Biochemist: A methionine sits on a strand of the target, with another just two residues away. The target is a polymer-forming cytoskeletal protein from a Bdellovibrionales bacterium, and the minibinder has 89 residues.

Target: MVREVSFPTLIAEATRLAGDVTFSSTAHVFGVVEGDVLQHALEPLQVGKSGWIHGNIRSQGTVVIEGRVDGDVVSTTRIQLLPTATVRGRLQAPSIQIRAGAIFEGEMQMSAGLARPVLKAAA

Starting binder: GPPFEIEEFEEVDGGGRRIFRLRVRLDKGFELSPAELTAIIRAPSGDEDLEFRFVDGPGEVEYVIDLKNREAMRRMREFIERMLEERQR

Predicted starting complex, target first:
Amino acid sequence: MVREVSFPTLIAEATRLAGDVTFSSTAHVFGVVEGDVLQHALEPLQVGKSGWIHGNIRSQGTVVIEGRVDGDVVSTTRIQLLPTATVRGRLQAPSIQIRAGAIFEGEMQMSAGLARPVLKAAA
Amino acid sequence: GPPFEIEEFEEVDGGGRRIFRLRVRLDKGFELSPAELTAIIRAPSGDEDLEFRFVDGPGEVEYVIDLKNREAMRRMREFIERMLEERQR
Repeated sequence: MVREVSFPTLIAEATRLAGDVTFSSTAHVFGVVEGDVLQHALEPLQVGKSGWIHGNIRSQGTVVIEGRVDGDVVSTTRIQLLPTATVRGRLQAPSIQIRAGAIFEGEMQMSAGLARPVLKAAA
Repeated sequence: GPPFEIEEFEEVDGGGRRIFRLRVRLDKGFELSPAELTAIIRAPSGDEDLEFRFVDGPGEVEYVIDLKNREAMRRMREFIERMLEERQR
């Protein structure tokens, strides 16, 4: 077999996790997470329409929200709230997109982001 | 005088889509507060997408706001301008 298949992590709609979750690649959350979500990847984290995160999100990639987040959302890249999103908490990122219809209750803080996340000569 | 500047830009992106952009420049120390940022997001401009970017410079900060059309850009500019002018009363 000569081809590689890469699969994103999926937390399915009927799943409920209690505790903190760490992702190292693309992740889609359609279930419930009661705890903090940490993503050490530039690939996106998506909170699907049925997804509910009761806790804080910290990500190095784009956080795309269609579902519900009760907590702070912090990205070093970008936060995108789609029309069905409901977020209660603080948003912090260098780039924030809010689509018409999204519900946001809380404060927005624009950070400088990573000016040059990787800037050095090859050793 | 007020330590702010608002510029309007129109351009075409790589996909041929017209972009209507505000650039709000403020001296350091006069950054938009969380309340002000929230007000901008909730401004009564209809059901419109909004994209907001922050650029931190050596003596100033910039907020770059992309809007879907010229009318939306003009309304947002007027809203922000009034908001910033009221700071100085």

How do they meet?

Structural biologist: These structures and binding outcomes are all computer predictions, not measurements. That methionine is target M110, and its neighbor is M108. The binder's third strand pairs with target P94 through I98, while its first helix covers the methionines. R78 and residues numbered 94 or above are the target's; the others I name are the binder's. Each design is built on the baseline, the best so far.

Biochemist: What happens with P34->H, E51->L and F54->H?

Structural biologist: P34 grazes target E107 and M108, E51 forms a salt bridge with R78, and F54 covers M110, S111 and A112. Predicted affinity falls sharply, and no reliable pose emerges. Losing the charge pair or some hydrophobic cover could be responsible.

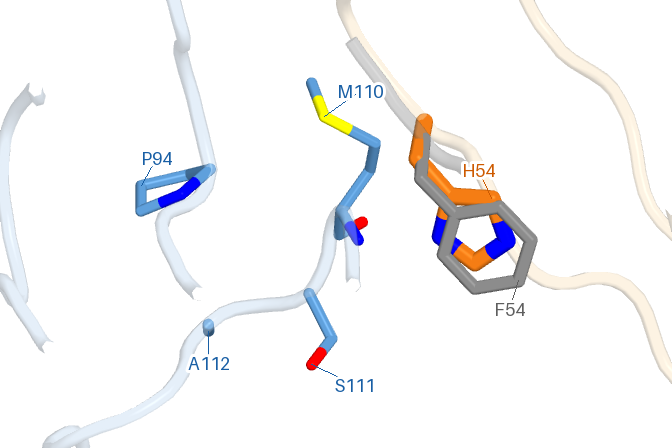
F54->H near target P94, M110, S111 and A112, with the old side chain gray, the new one orange and target residues blue. These views use one predicted model apiece and draw its polar contacts as dashes; the text goes by what most predictions agree on, which may be fewer bonds.

Biochemist: And I41->M, L50->V, R53->K and R87->K?

Structural biologist: I41 touches target I98 and M108, L50 pairs with the I98 backbone, R53 rests against S95, and R87 has no steady contact. The calculation favors this design, which becomes the baseline. M41 also reaches F104, and E51 gains a hydrogen bond to S95. Flexible methionine may suit that hydrophobic patch, though the credit cannot be divided.

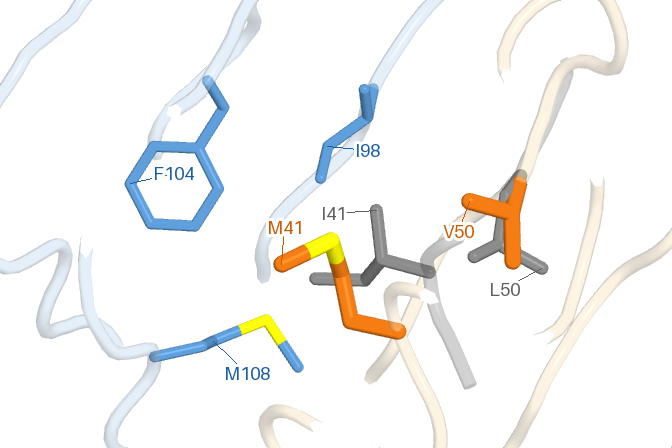
I41->M and L50->V with target I98, F104 and M108.

Biochemist: What about P34->N and F52->M?

Structural biologist: P34 is still peripheral, while F52 pairs with the target I96 backbone and touches both methionines. The combination is predicted to stabilize the complex greatly and is the new baseline. N34 lies against M108 and Q109, M52 keeps I96 and M110, and M41 shifts from F104 to I96. Removing the ring may let the helix settle better.

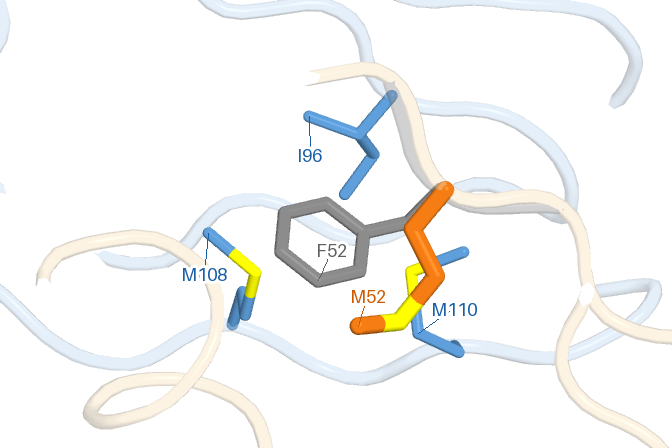
F52->M with target I96, M108 and M110.

Biochemist: D47->E, E48->L, M52->S and Y63->R?

Structural biologist: Both acids skim target A100, while M52 and Y63 contact M110. This design is strongly disfavored by the calculation, with no trustworthy binding mode. Serine and arginine probably strip hydrophobic cover from M110.

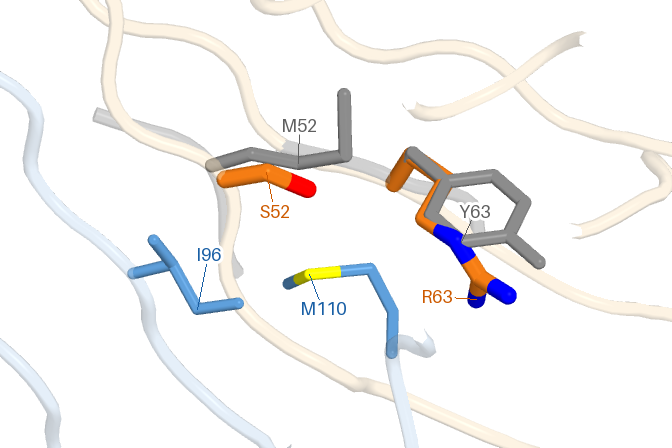
M52->S and Y63->R, overlaid on the earlier design's pose, with target I96 and M110.

Biochemist: How do R42->K, D47->K and F54->Y fare?

Structural biologist: R42 hydrogen-bonds to the target backbone at F104 and G106, D47 brushes A100, and F54 pairs with P94 and covers M110 and S111. Predicted affinity rises, and all these substitutions enter the baseline. K42 keeps the G106 bond and leans on F104, while Y54 also reaches A112. That wider coverage may help, as might the charge reversal at 47.

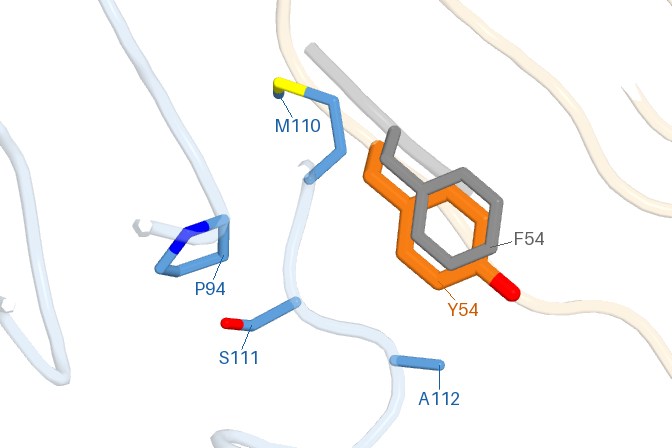
F54->Y with target P94, M110, S111 and A112.

Biochemist: Take L37->Y, V50->H and D56->E.

Structural biologist: L37 touches target M110, V50 pairs with I98, and D56 grazes R116. The set is predicted to be highly deleterious. Yet Y37 spreads across I96, M108, Q109 and M110, and H50 adds contact with I98. Extra contact need not mean better fit; the rings may crowd the interface.

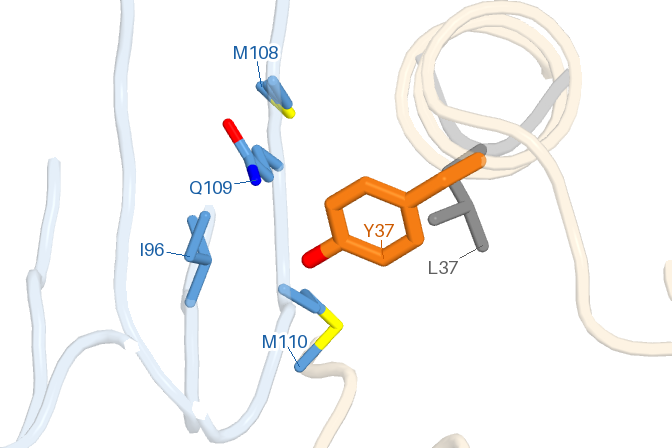
L37->Y with target I96, M108, Q109 and M110.

Biochemist: What of D49->N, V50->Y and K53->P?

Structural biologist: D49 makes a salt bridge with target R99 and a hydrogen bond to the A100 backbone. V50 pairs with I98, and K53 touches S95. Predicted affinity drops steeply, leaving no dependable pose. Asparagine removes the charge, and proline, lacking a backbone NH, probably disrupts the strand.

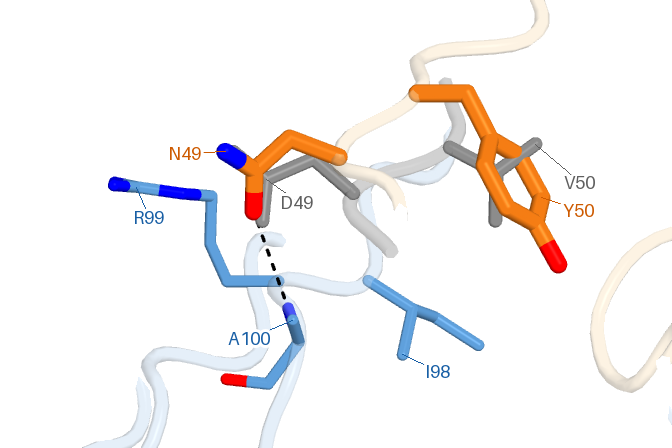
D49->N and V50->Y with target I98, R99 and A100.

Biochemist: K42->R, G46->R, K47->G and Y54->R?

Structural biologist: K42 meets target F104 and G106, G46 bonds to the G101 backbone, K47 skims A100, and Y54 spans P94 and M110 through A112. The change is predicted to be neutral, so the baseline stays. The G101 bond goes, but R54 retains the P94 pairing and hydrogen-bonds to the M110 backbone, and E60 forms a salt bridge with R116. Gains may offset losses.

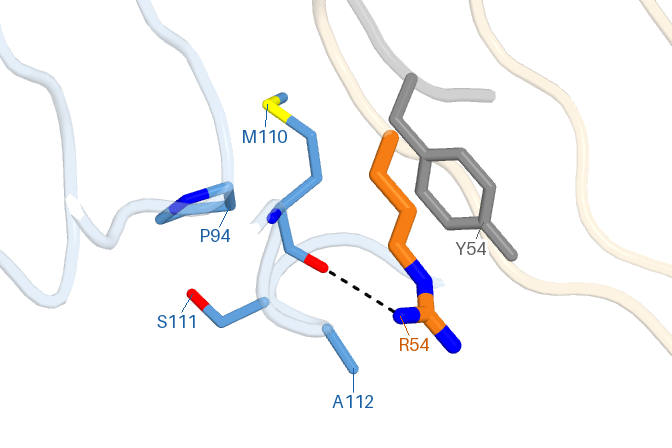
Y54->R with target P94, M110, S111 and A112.

Biochemist: And F20->Y, L37->A and G46->K?

Structural biologist: F20 has no steady partner, L37 touches target M110, and G46 bonds to G101. Predicted affinity is about the same, and nothing is carried forward. K46 preserves the backbone bond, while A37 only grazes the methionines, suggesting that leucine's bulk is dispensable.

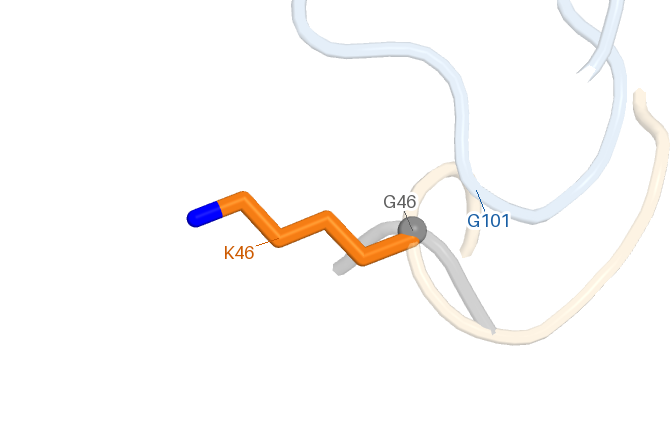
G46->K with target G101.

Biochemist: How about E10->N with G14->H?

Structural biologist: Neither position holds a lasting target contact. The calculation is essentially indifferent, so the baseline stands. The new residues also find no partner, which probably explains it.

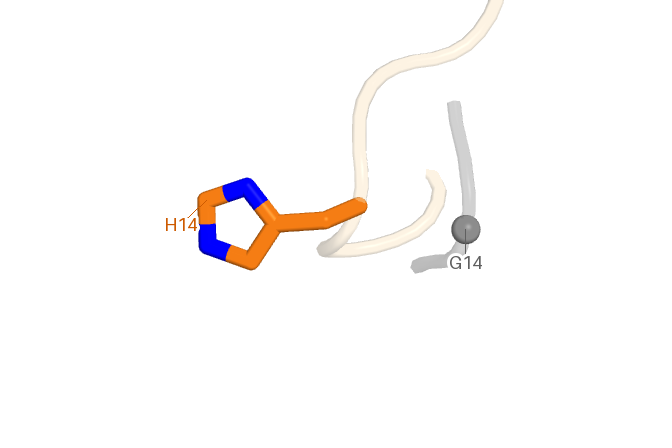
G14->H, with no target residue close enough to draw.

Biochemist: G14->H with G57->L, then?

Structural biologist: Neither glycine engages the target steadily. This design is predicted to be neutral and is not kept. Both new side chains remain uninvolved, so these loops seem able to accept bulk.

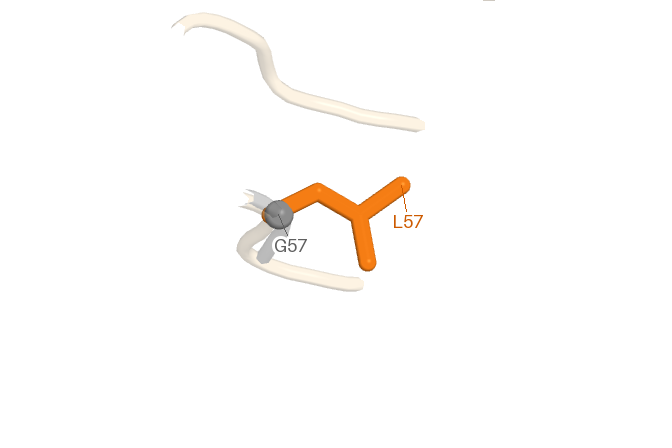
G57->L, with no target residue close enough to draw.

Biochemist: What do M41->V and G46->F do?

Structural biologist: M41 contacts target I96, I98 and M108, and G46 bonds to G101. They are predicted to destabilize the complex. V41 trades I96 for F104, and the G101 and E51–S95 hydrogen bonds disappear. An earlier design loses the G101 bond without net cost, so valine's shorter reach is the likelier cause.

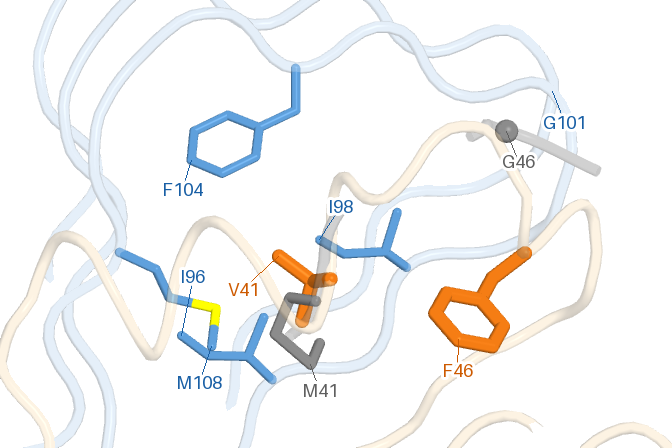
M41->V and G46->F with target I96, I98, G101, F104 and M108.

Biochemist: L37->Y with E48->L?

Structural biologist: L37 meets target M110, and E48 lightly touches I98 and A100. The calculation strongly disfavors the pair. Both keep their partners, but K53 loses S95 and Y63 loses M110. The tyrosine may displace neighboring contacts, though L48 could contribute.

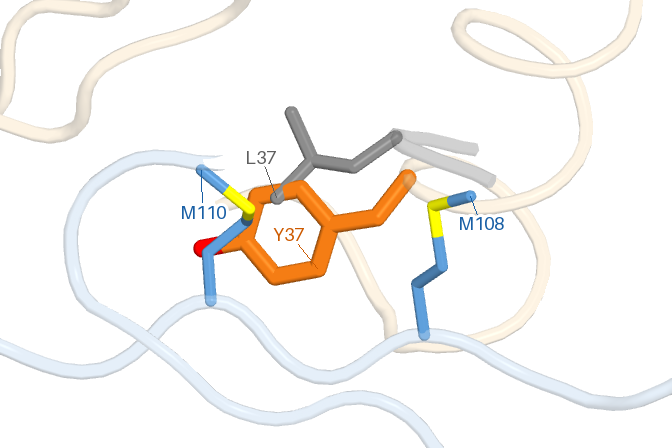
L37->Y with target M108 and M110.

Biochemist: Consider N34->S, K42->R, V50->I and M52->F.

Structural biologist: N34 lies against target E107 and Q109, K42 meets F104 and G106, V50 pairs with I98, and M52 meets I96 and M110. Predicted affinity falls markedly. S34 hydrogen-bonds to E107 and M108, and F52 reaches M108, but M41 moves from I96 back to F104. That reverses the shift seen when M52 arrives, hinting that the ring disturbs the helix's seating.

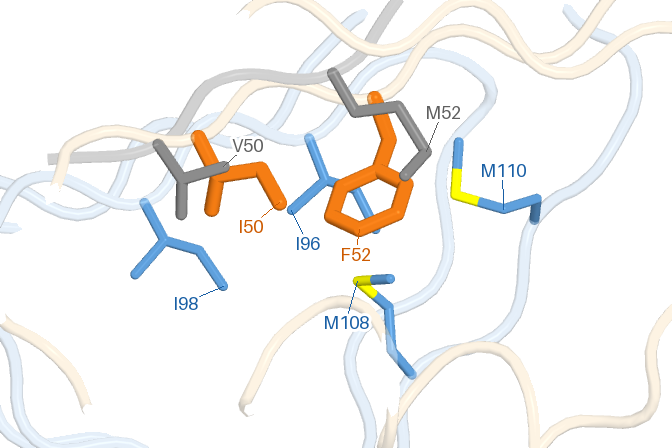
M52->F and V50->I with target I96, I98, M108 and M110.

Biochemist: N34->S, T38->I, E48->Y and E51->D?

Structural biologist: N34 touches target E107 and Q109, T38 meets E107 and bonds to the M108 backbone, E48 skims I98 and A100, and E51 engages R78, S95 and Q97. Predicted affinity hardly moves, leaving the baseline in place. S34 now bonds to M108, I38 covers F104, E107 and M108, and D51 keeps the salt bridge. These may compensate for lost bonds to S95, G101 and G106.

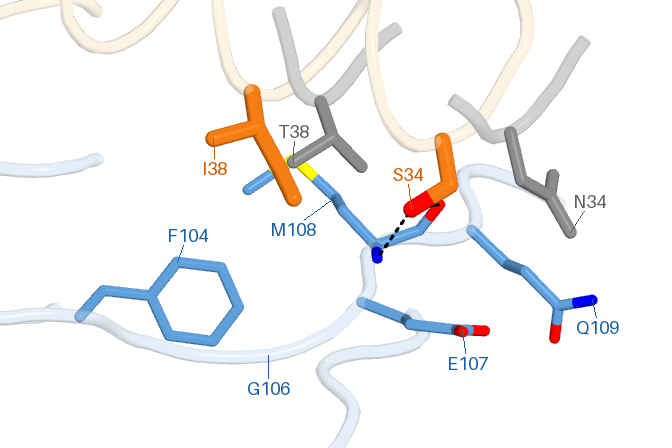
T38->I and N34->S with target F104, G106, E107, M108 and Q109.

Biochemist: What about N34->K, D49->E, K53->P and Y54->F?

Structural biologist: N34 contacts target E107 and Q109, D49 holds R99 and A100, K53 touches S95, and Y54 spans P94 and M110 through A112. This design is predicted to destabilize the complex severely, and its placement is unreliable. Proline in the pairing strand is again a suspect, as is altering D49.

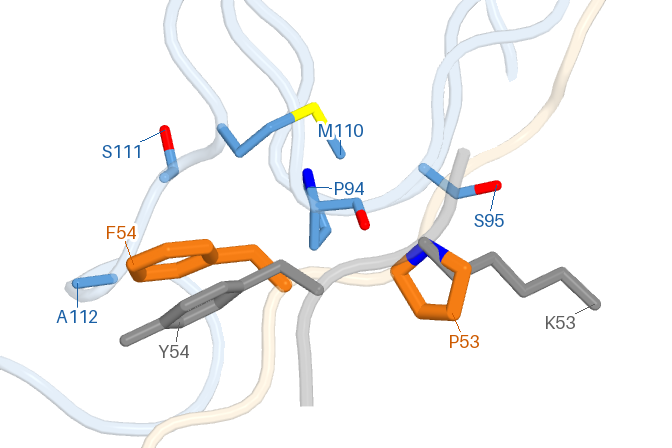
Y54->F and K53->P, overlaid on the earlier design's pose, with target P94, S95, M110, S111 and A112.

Biochemist: And N34->E, D49->N and M52->L?

Structural biologist: N34 borders target E107 and Q109, D49 holds R99 and A100, and M52 meets I96 and M110. The set is heavily disfavored by the calculation. N49 bonds to Q97 but loses the salt bridge, L52 adds M108, and helix residues L37 and T38 lose their contacts. The missing charge pair may matter, and E34 may be repelled by E107.

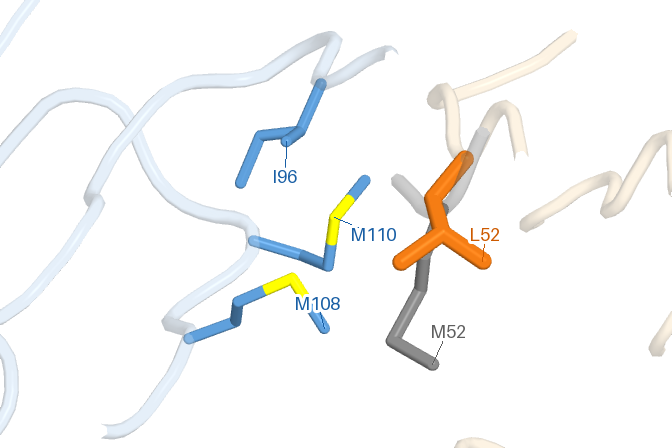
M52->L with target I96, M108 and M110.

Biochemist: L37->K with V50->G?

Structural biologist: L37 touches target M110, and V50 pairs with I98. Predicted affinity plunges. K37 still reaches M110, but G50 loses the backbone pairing. Glycine probably loosens the strand, while lysine brings charge to a hydrophobic surface.

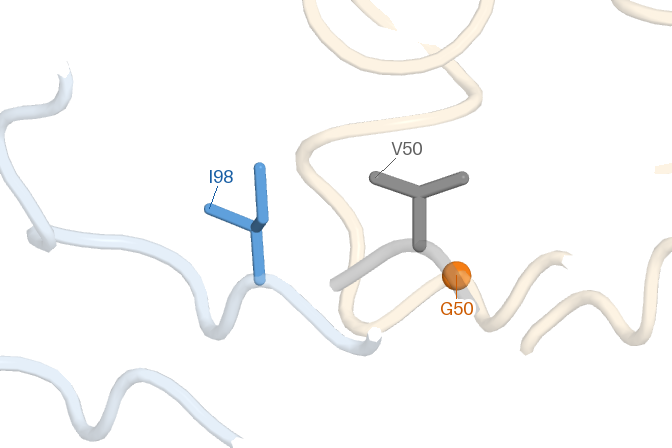
V50->G with target I98.

Biochemist: How do L37->F, E48->V, D56->K and Y63->F fare?

Structural biologist: L37 and Y63 contact target M110, E48 skims I98 and A100, and D56 grazes R116. Together they are predicted to be strongly deleterious. F37 keeps M110, but F63 and K56 have no steady contact. As with L37->Y and E48->L, a ring at 37 may push residue 63 away.

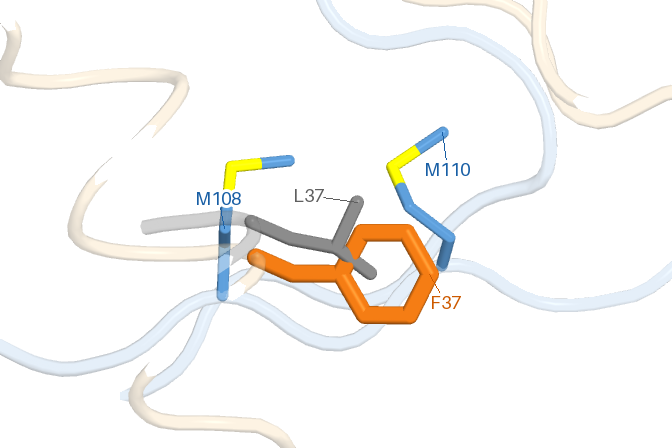
L37->F with target M108 and M110.

Biochemist: Which design comes out best?

Structural biologist: The fifth, with a confident predicted interface and far better predicted affinity than the start. It carries P34->N, I41->M, R42->K, D47->K, L50->V, F52->M, R53->K, F54->Y and R87->K.

Final binder: GPPFEIEEFEEVDGGGRRIFRLRVRLDKGFELSNAELTAIMKAPSGKEDVEMKYVDGPGEVEYVIDLKNREAMRRMREFIERMLEEKQR

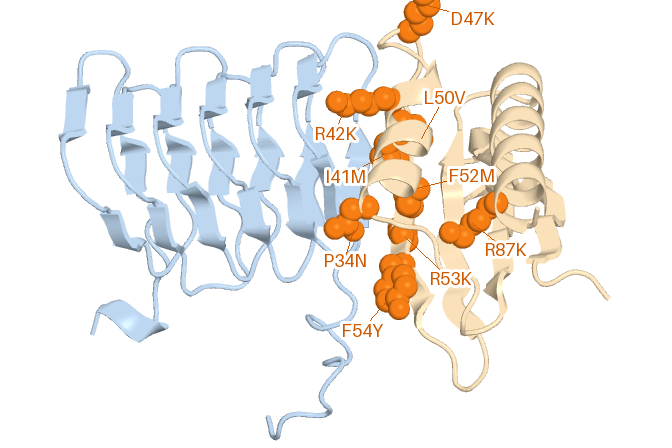
The final complex, with the target pale blue, the binder pale orange and side chains that differ from the start as orange spheres.

Biochemist: So what does this target want?

Structural biologist: The predictions favor a strand whose binder positions 50, 52 and 54 pair with target I98, I96 and P94, with valine at 50 and acids at 49 and 51 facing R99 and R78. They favor flexible methionines at 41 and 52 over the hydrophobic patch of I96, I98, M108 and M110, and tyrosine at 63 beside M110. Tyrosine or arginine suits 54. Along the helix, asparagine suits 34, leucine or alanine suits 37, and lysine or arginine at 42 can bond to the target backbone.

Since the substitutions come in groups, individual preferences remain inferences. The calculations argue against proline at 53, glycine or rings at 50, rings or lysine at 37, and replacing D49 or M52.